Editing a nanobody against bacterial oxaloacetate decarboxylase

Target, bacterial oxaloacetate decarboxylase (possibly a single domain): MVKVSDGGDISQLTAATPSSAPVQVAAPAGTGTPVTAPLAGTIWKVIVSEGQTVAAGDVLLILETMKMETEIRAAQAGTVRGIAVKSGDAVAVGDTLLTLA

Starting nanobody, numbered sequentially along the chain: QVQLVESGGGLVQAGGSLKVSCAASGRGFRYLYMAWFRQAPGKEREFVSGINYRGDTKYADSVKGRFTISRDNTKNTVSLQMDSLKPEDTAVYYCAAAYGGEGGRVSESYFDYWGQGTQVTVSS

Folding the sequences together gives this model.
């Protein structure tokens, strides 16, 4: 094998191209957007249920901080997946609360 | 804790109208799914109407077009306007509530908080 690139990586030829663009819109499995805690606090109530469809601006859950209730709202439309918290749970900044798919 | 108190029940003639109200105390009324159930003598309690936190409503087929549910988040109340009343509407009407959900829930087991009920009697 004299030239490095000649036999190195044939697998690149196919995978990068065709099915990605037109089909990705239809089936982005497991690529949902995590909804994370913007502040440390305690989960007061989870408003949405697993599998629920929400629109941008819909309240997902209420976080109680030392000073006030904070509504955690959907940034975009989506389907609620992977709710990771329940009422009474303490959360830190950046903790994943749920995913919108 | 949420506490629910119904009012406005009474006796009314068939074809008449009556409004029942439910006052809620406790935290976070605006996030409650609120519903009315009723129980006639000798029957199981049945779903009548519900209203979610967004104001979307649901009605049992037997009351659709005659009953109207509404909520007032400033007064922490939900109301059921009952028009064109029939003797078969005679029942104890219960207010029920739970946090969350998008609506469409009609099972008693979904609801965590209940009032004591108010009697509605429709005479012929």

All structures and changes in binding described here were predicted by computation, and none was checked by measurement.

The first variant changed the binder's Gly100 to Phe, in CDR3. The starting design had no reliable placement on the target, so Gly100 had no assignable contacts. With this edit, the binder was expected to bind less tightly. The variant could not be placed reliably either, which left the result unexplained. The starting design remained the parent sequence.

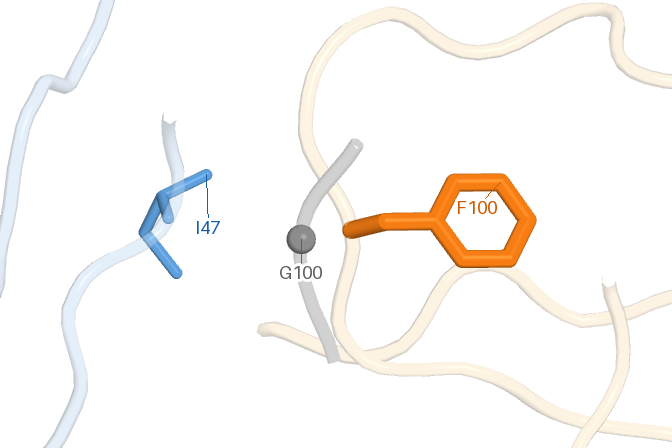
Gly100 to Phe near target Ile47, with the old residue in gray, the new side chain in orange and target residues in blue. The close-ups each come from a single predicted structure, whose polar contacts are dashed; only those that persist from model to model count as bonds in the text.

Also in CDR3, Glu102 to Thr replaced an acidic residue of unknown contacts with a short, neutral one. In the model, the edit appeared to leave the binder worse at binding the target. The pose stayed uncertain and offered no reason, and Glu102 was kept.

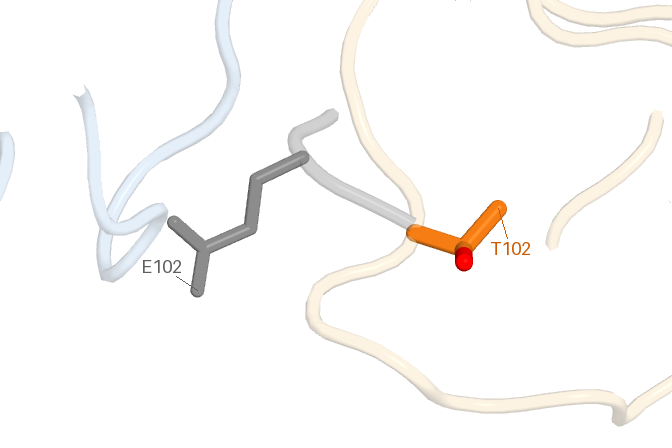
Glu102 to Thr, with the old binder laid onto the new pose and no target residue close enough to draw.

The next variant combined Tyr31 to Leu in CDR1 with Tyr99 to Phe in CDR3. Neither tyrosine had known partners. There was reason to expect that the pair made binding weaker. With two edits and still no dependable pose, the loss could not be assigned to either, and both were dropped.

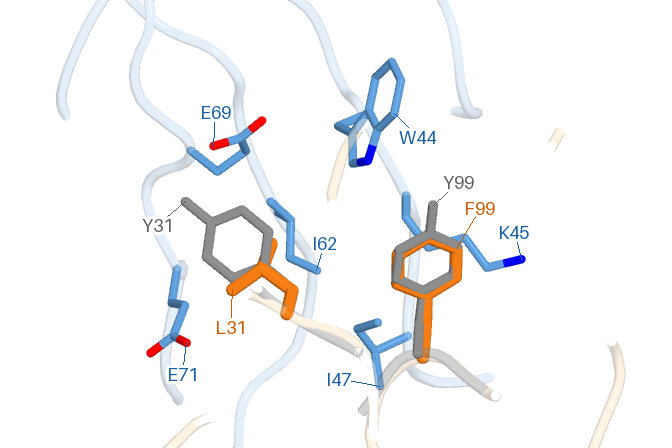
Tyr31 to Leu and Tyr99 to Phe near target Trp44, Lys45, Ile47, Ile62, Glu69 and Glu71, with the old binder laid onto the new pose.

Arg54 to Lys in CDR2 was then paired with Gly101 to Ser in CDR3, again at positions without established contacts. This variant was predicted to engage the target more strongly than the parent sequence did, and it took up a well-defined pose. Lys54 formed a salt bridge with the target's Asp58. Ser101 hydrogen bonded to the target's Gln52, and its backbone paired with that of Ile47. These polar links may have anchored the two loops, although neither edit was tested alone. Both were carried into the new parent sequence.

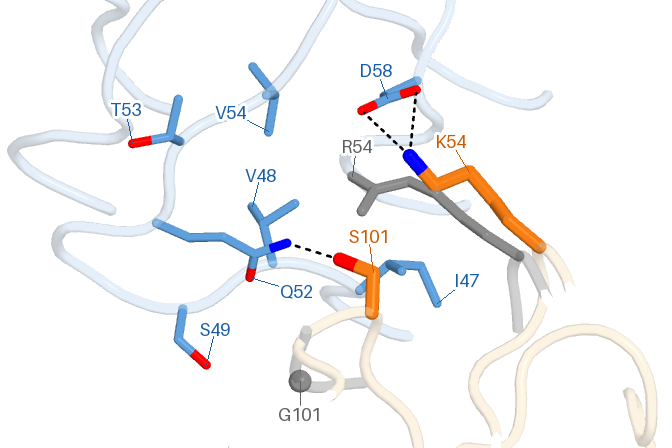
Gly101 to Ser and Arg54 to Lys among target residues including Ile47, Gln52 and Asp58.

Tyr31 to Phe removed a hydroxyl from CDR1. The tyrosine had rested against the target's Trp44, Ile47, Ile62 and Glu71, and had hydrogen bonded to Glu71. With Phe31, the binder was expected to bind less tightly, and its pose became uncertain. Since the ring was preserved, the likely cause was the loss of the hydroxyl as a donor to the carboxylate. Tyr31 stayed.

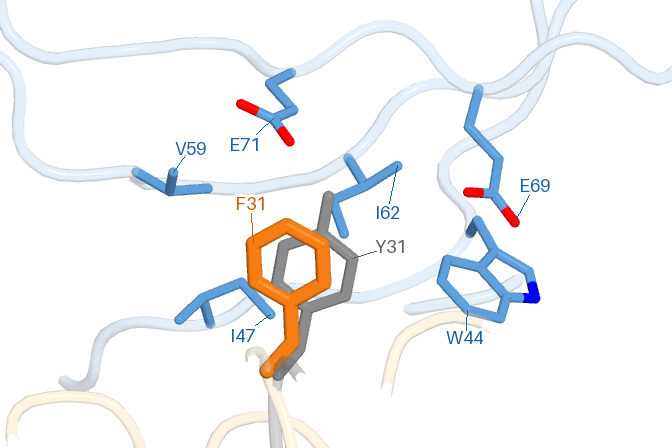
Tyr31 to Phe among target residues including Trp44, Ile47, Ile62 and Glu71.

Arg27 to Phe in CDR1 was tried together with Ser101 to Tyr. Arg27 had lain against the target's Trp44 and formed salt bridges with Glu64 and Glu69, while Ser101 had bonded to Ile47 and Gln52. In the model, the pair left the binder far worse at binding the target, with no settled pose. Phenylalanine cannot pair with acidic residues, and tyrosine may have been too bulky for the serine's place. Either could have been responsible, and neither was kept.

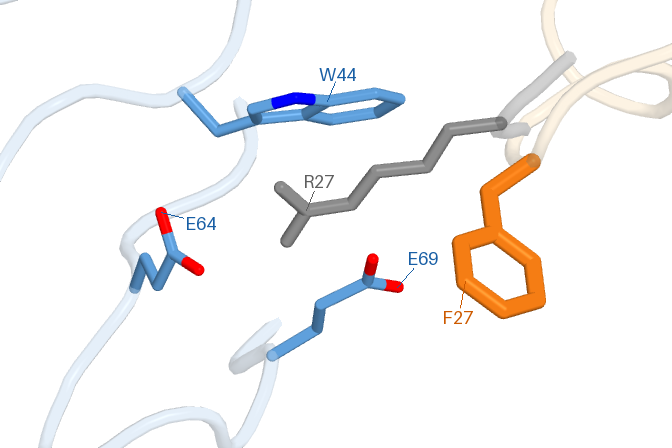
Arg27 to Phe near target Trp44, Glu64 and Glu69, with the variant laid onto the earlier design's pose.

Tyr99 to Asn replaced a CDR3 ring that had sat against the target's Trp44 and Lys45. There was reason to expect much weaker binding, and the binder could no longer be placed reliably. A short polar amide probably could not cover the tryptophan ring and the lysine's hydrocarbon stretch as tyrosine had. The edit was discarded.

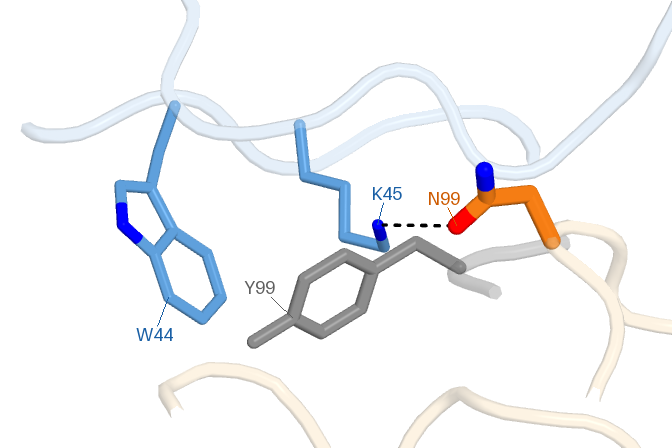
Tyr99 to Asn beside target Trp44 and Lys45.

At the same position, Tyr99 to Phe took only the hydroxyl from the residue facing the target's Trp44 and Lys45. This variant was predicted to engage the target about as strongly as the parent sequence did. Phe99 kept both contacts. Taken with Asn99, this suggested that the ring mattered here and the hydroxyl, unlike that of Tyr31, was dispensable. With no gain, the parent sequence kept Tyr99.

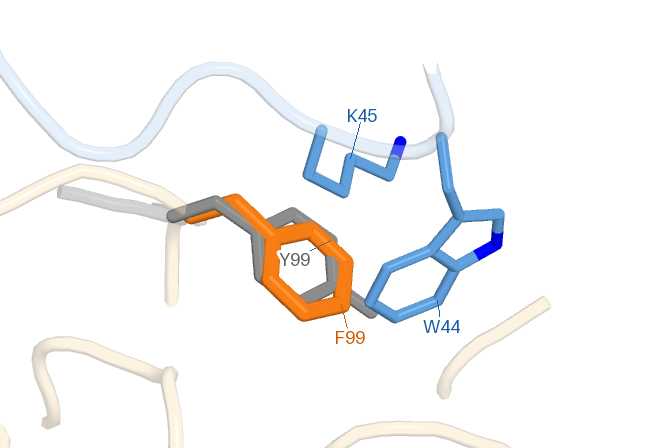
Tyr99 to Phe beside target Trp44 and Lys45.

In CDR2, Tyr53 to Gln replaced a residue that had leaned on the target's Val59 and hydrogen bonded to its backbone. With Gln53, the binder was expected to bind less tightly, and the pose lost its definition. Glutamine can also donate hydrogen bonds, but it probably lacked the reach and flat surface to serve both roles. Tyr53 was retained.

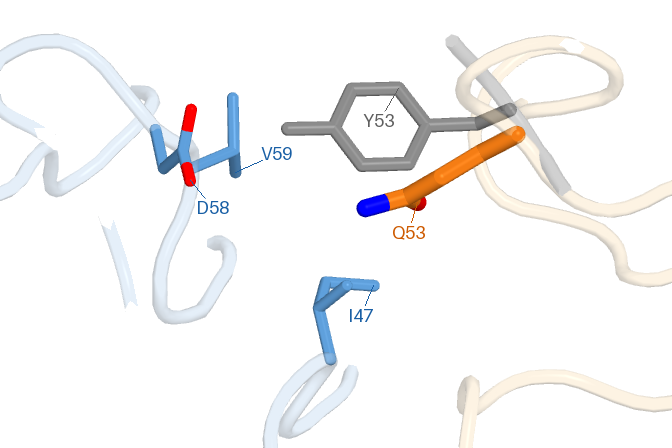
Tyr53 to Gln near target Ile47, Asp58 and Val59.

Tyr53 to Arg and Ser101 to Arg came next, altering the contact with the target's Val59 and the hydrogen bonds to Ile47 and Gln52. In the model, these edits left the binder far worse at binding the target, and no clear pose emerged. Long, charged side chains may have fitted poorly beside the nonpolar valine and isoleucine, but their separate effects were unknown. The parent sequence was unchanged.

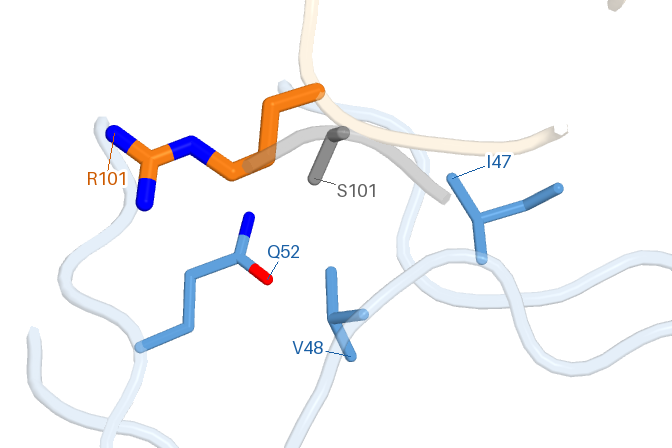
Ser101 to Arg near target Ile47, Val48 and Gln52.

Tyr31 to Lys put a positive charge where the tyrosine had contacted the target's Trp44, Ile47 and Ile62 and bonded to Glu71. There was reason to expect that this made binding much weaker. The variant had no trustworthy pose. Lysine could in principle pair with Glu71, but that apparently did not compensate for losing a ring on a largely nonpolar patch. The edit was dropped.

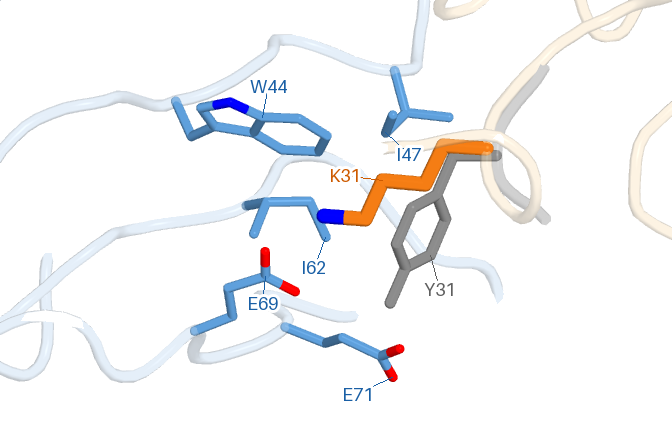
Tyr31 to Lys near target Trp44, Ile47, Ile62, Glu69 and Glu71, with the variant laid onto the earlier design's pose.

Gly103 to Ile changed a CDR3 residue that had made no persistent contact with the target. This variant was predicted to engage the target far more strongly than the parent sequence did. Ile103 made no lasting contact either. Elsewhere, the binder's Tyr53 gained packing against Ile47 and Lys54 against Asp58, while its Arg30 came near the target's like-charged Arg73. The contacts did not readily explain so large a gain, though replacing a flexible glycine with a branched residue may have steadied the loop. Ile103 joined the parent sequence.

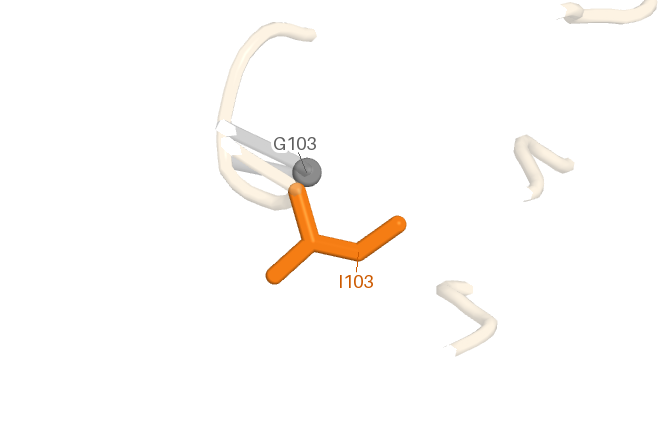
Gly103 to Ile, with no target residue close enough to draw.

Gly28 to Tyr in CDR1 was combined with Ser101 to Arg. Gly28 had only grazed the target's Trp44, whereas Ser101 had hydrogen bonded to the Ile47 backbone and to Gln52. With both edits, the binder was expected to bind far less tightly, and its placement became unreliable. Every variant with a large residue at 101 had now fared much worse, which suggested limited room there, but each had also carried another edit. Neither edit was retained.

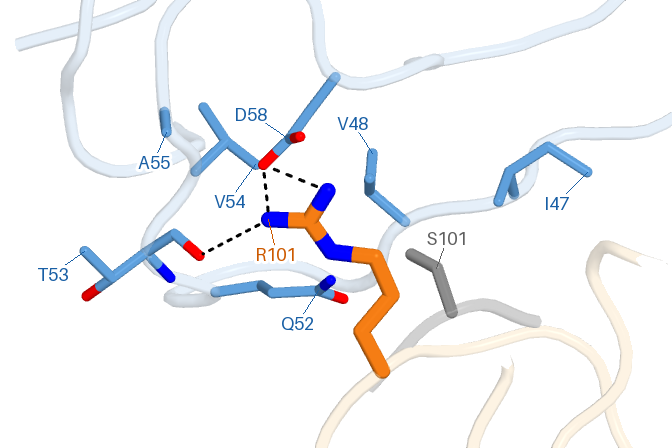
Ser101 to Arg among target residues including Ile47, Val48, Gln52 and Asp58.

Gly100 to Lys added a long side chain where glycine had just brushed the target's Ile47. In the model, the edit left the binder better at binding the target. Lys100 made only light contact with the target's Val46, Ile47, Val48 and Ser49, but neighboring Ser101 now packed against Ile47. The binder's Arg30 was no longer close to Arg73, while Tyr31 lost its packing with Ile47 and Lys54 its packing with Asp58. A small shift that eased charge repulsion may have helped. Added bulk alone was a doubtful explanation, since Phe100 had fared worse, albeit in the starting design. Lys100 was carried forward.

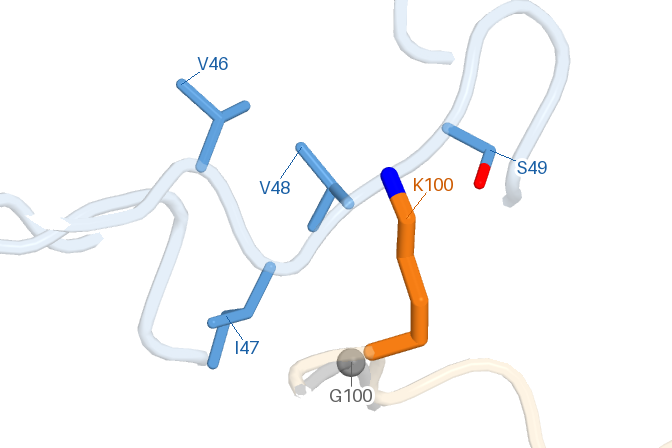
Gly100 to Lys beside target Val46, Ile47, Val48 and Ser49.

Tyr53 to Phe removed the hydroxyl from a residue that had contacted the target's Ile47 and Val59 and bonded to the Val59 backbone. There was reason to expect weaker binding. Phe53 stayed against Ile47 but lost Val59 altogether. Lys100 gained a hydrogen bond to the target's Val46 backbone, while Ser101 lost its packing and a hydrogen bond with Ile47. Together with Gln53, this suggested that the position needed both ring and hydroxyl. Tyr53 stayed.

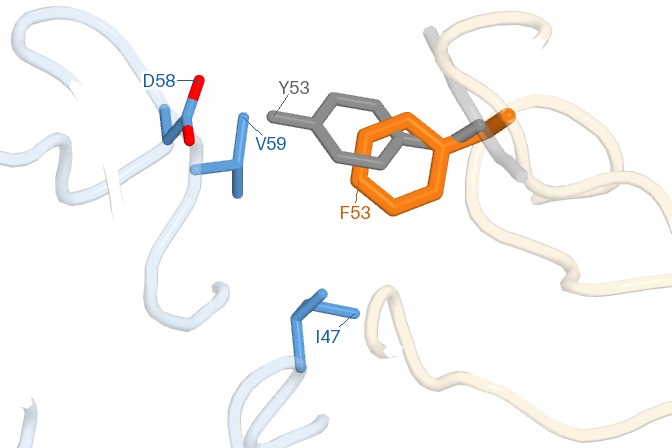
Tyr53 to Phe near target Ile47, Asp58 and Val59.

Tyr31 to Lys was then made in the current parent sequence, where the tyrosine sat against the target's Trp44, Ile62 and Glu71 and bonded to Glu71. The variant was predicted to engage the target far less strongly than the parent sequence did, again without a definite pose. The gains in CDR3 apparently had not reduced the need for this ring, and the edit was rejected.

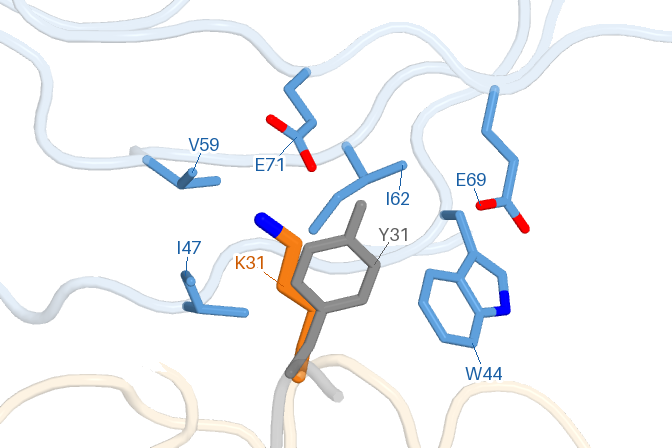
Tyr31 to Lys among target residues including Trp44, Ile62 and Glu71, with the variant laid onto the earlier design's pose.

Tyr31 to Thr was paired with Tyr53 to Phe. Tyr31 had contacted the target's Trp44, Ile62 and Glu71, and Tyr53 its Ile47 and Val59. With these edits, the binder was expected to bind far less tightly, and it had no dependable pose. Phe53 alone had cost less, so Thr31 probably added to the loss, its hydroxyl sitting on too short a side chain to stand in for tyrosine. Both edits were dropped.

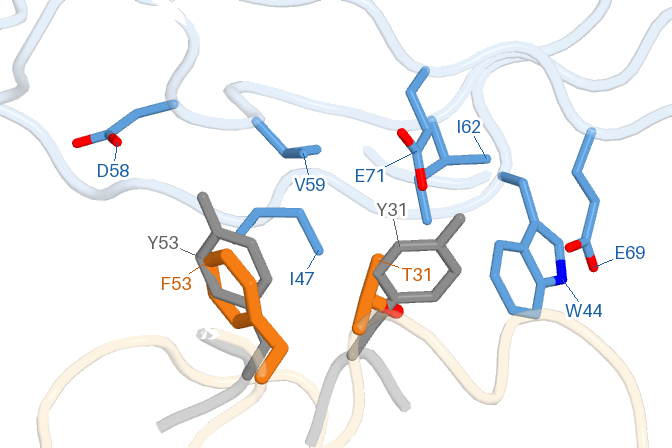
Tyr31 to Thr and Tyr53 to Phe among target residues including Trp44, Ile47, Val59, Ile62 and Glu71.

The best design carried Arg54 to Lys, Gly100 to Lys, Gly101 to Ser and Gly103 to Ile. It was predicted to bind far better than the starting design, through a confidently modelled interface.

Final sequence: QVQLVESGGGLVQAGGSLKVSCAASGRGFRYLYMAWFRQAPGKEREFVSGINYKGDTKYADSVKGRFTISRDNTKNTVSLQMDSLKPEDTAVYYCAAAYKSEIGRVSESYFDYWGQGTQVTVSS

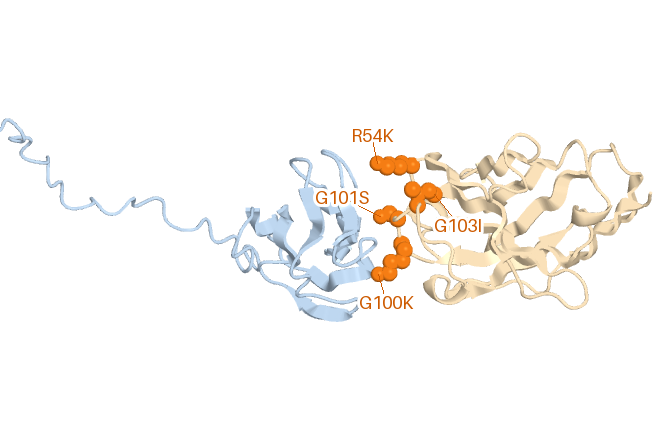
The whole final complex, with the target in pale blue, the binder in pale orange and side chains that differ from the start as orange spheres.

The predictions favored a binder that covered the target's Trp44, Ile47 and Ile62 and supplied polar partners around them. Tyrosine was preferred at binder positions 31 and 53, where the rings packed and the hydroxyls could reach Glu71 and the Val59 backbone. Position 99 needed a ring against Trp44 and Lys45, and Tyr and Phe served about equally. The binder's Arg27 met the target's Glu64 and Glu69, Arg30 met Glu69, and Lys54 met Asp58, although these salt bridges were not tested individually. In CDR3, a small, polar Ser101 bonded to the Ile47 backbone and Gln52, and Glu102 rested against Gln52. Lys100 and Ile103 were favored over glycine despite little or no direct contact, possibly through their effect on the loop.

The predictions argued against losing the hydroxyl at 31 or 53, and against trading the ring at 31, 53 or 99 for the polar or charged side chains tried. Less certainly, they also argued against bulky residues at 101.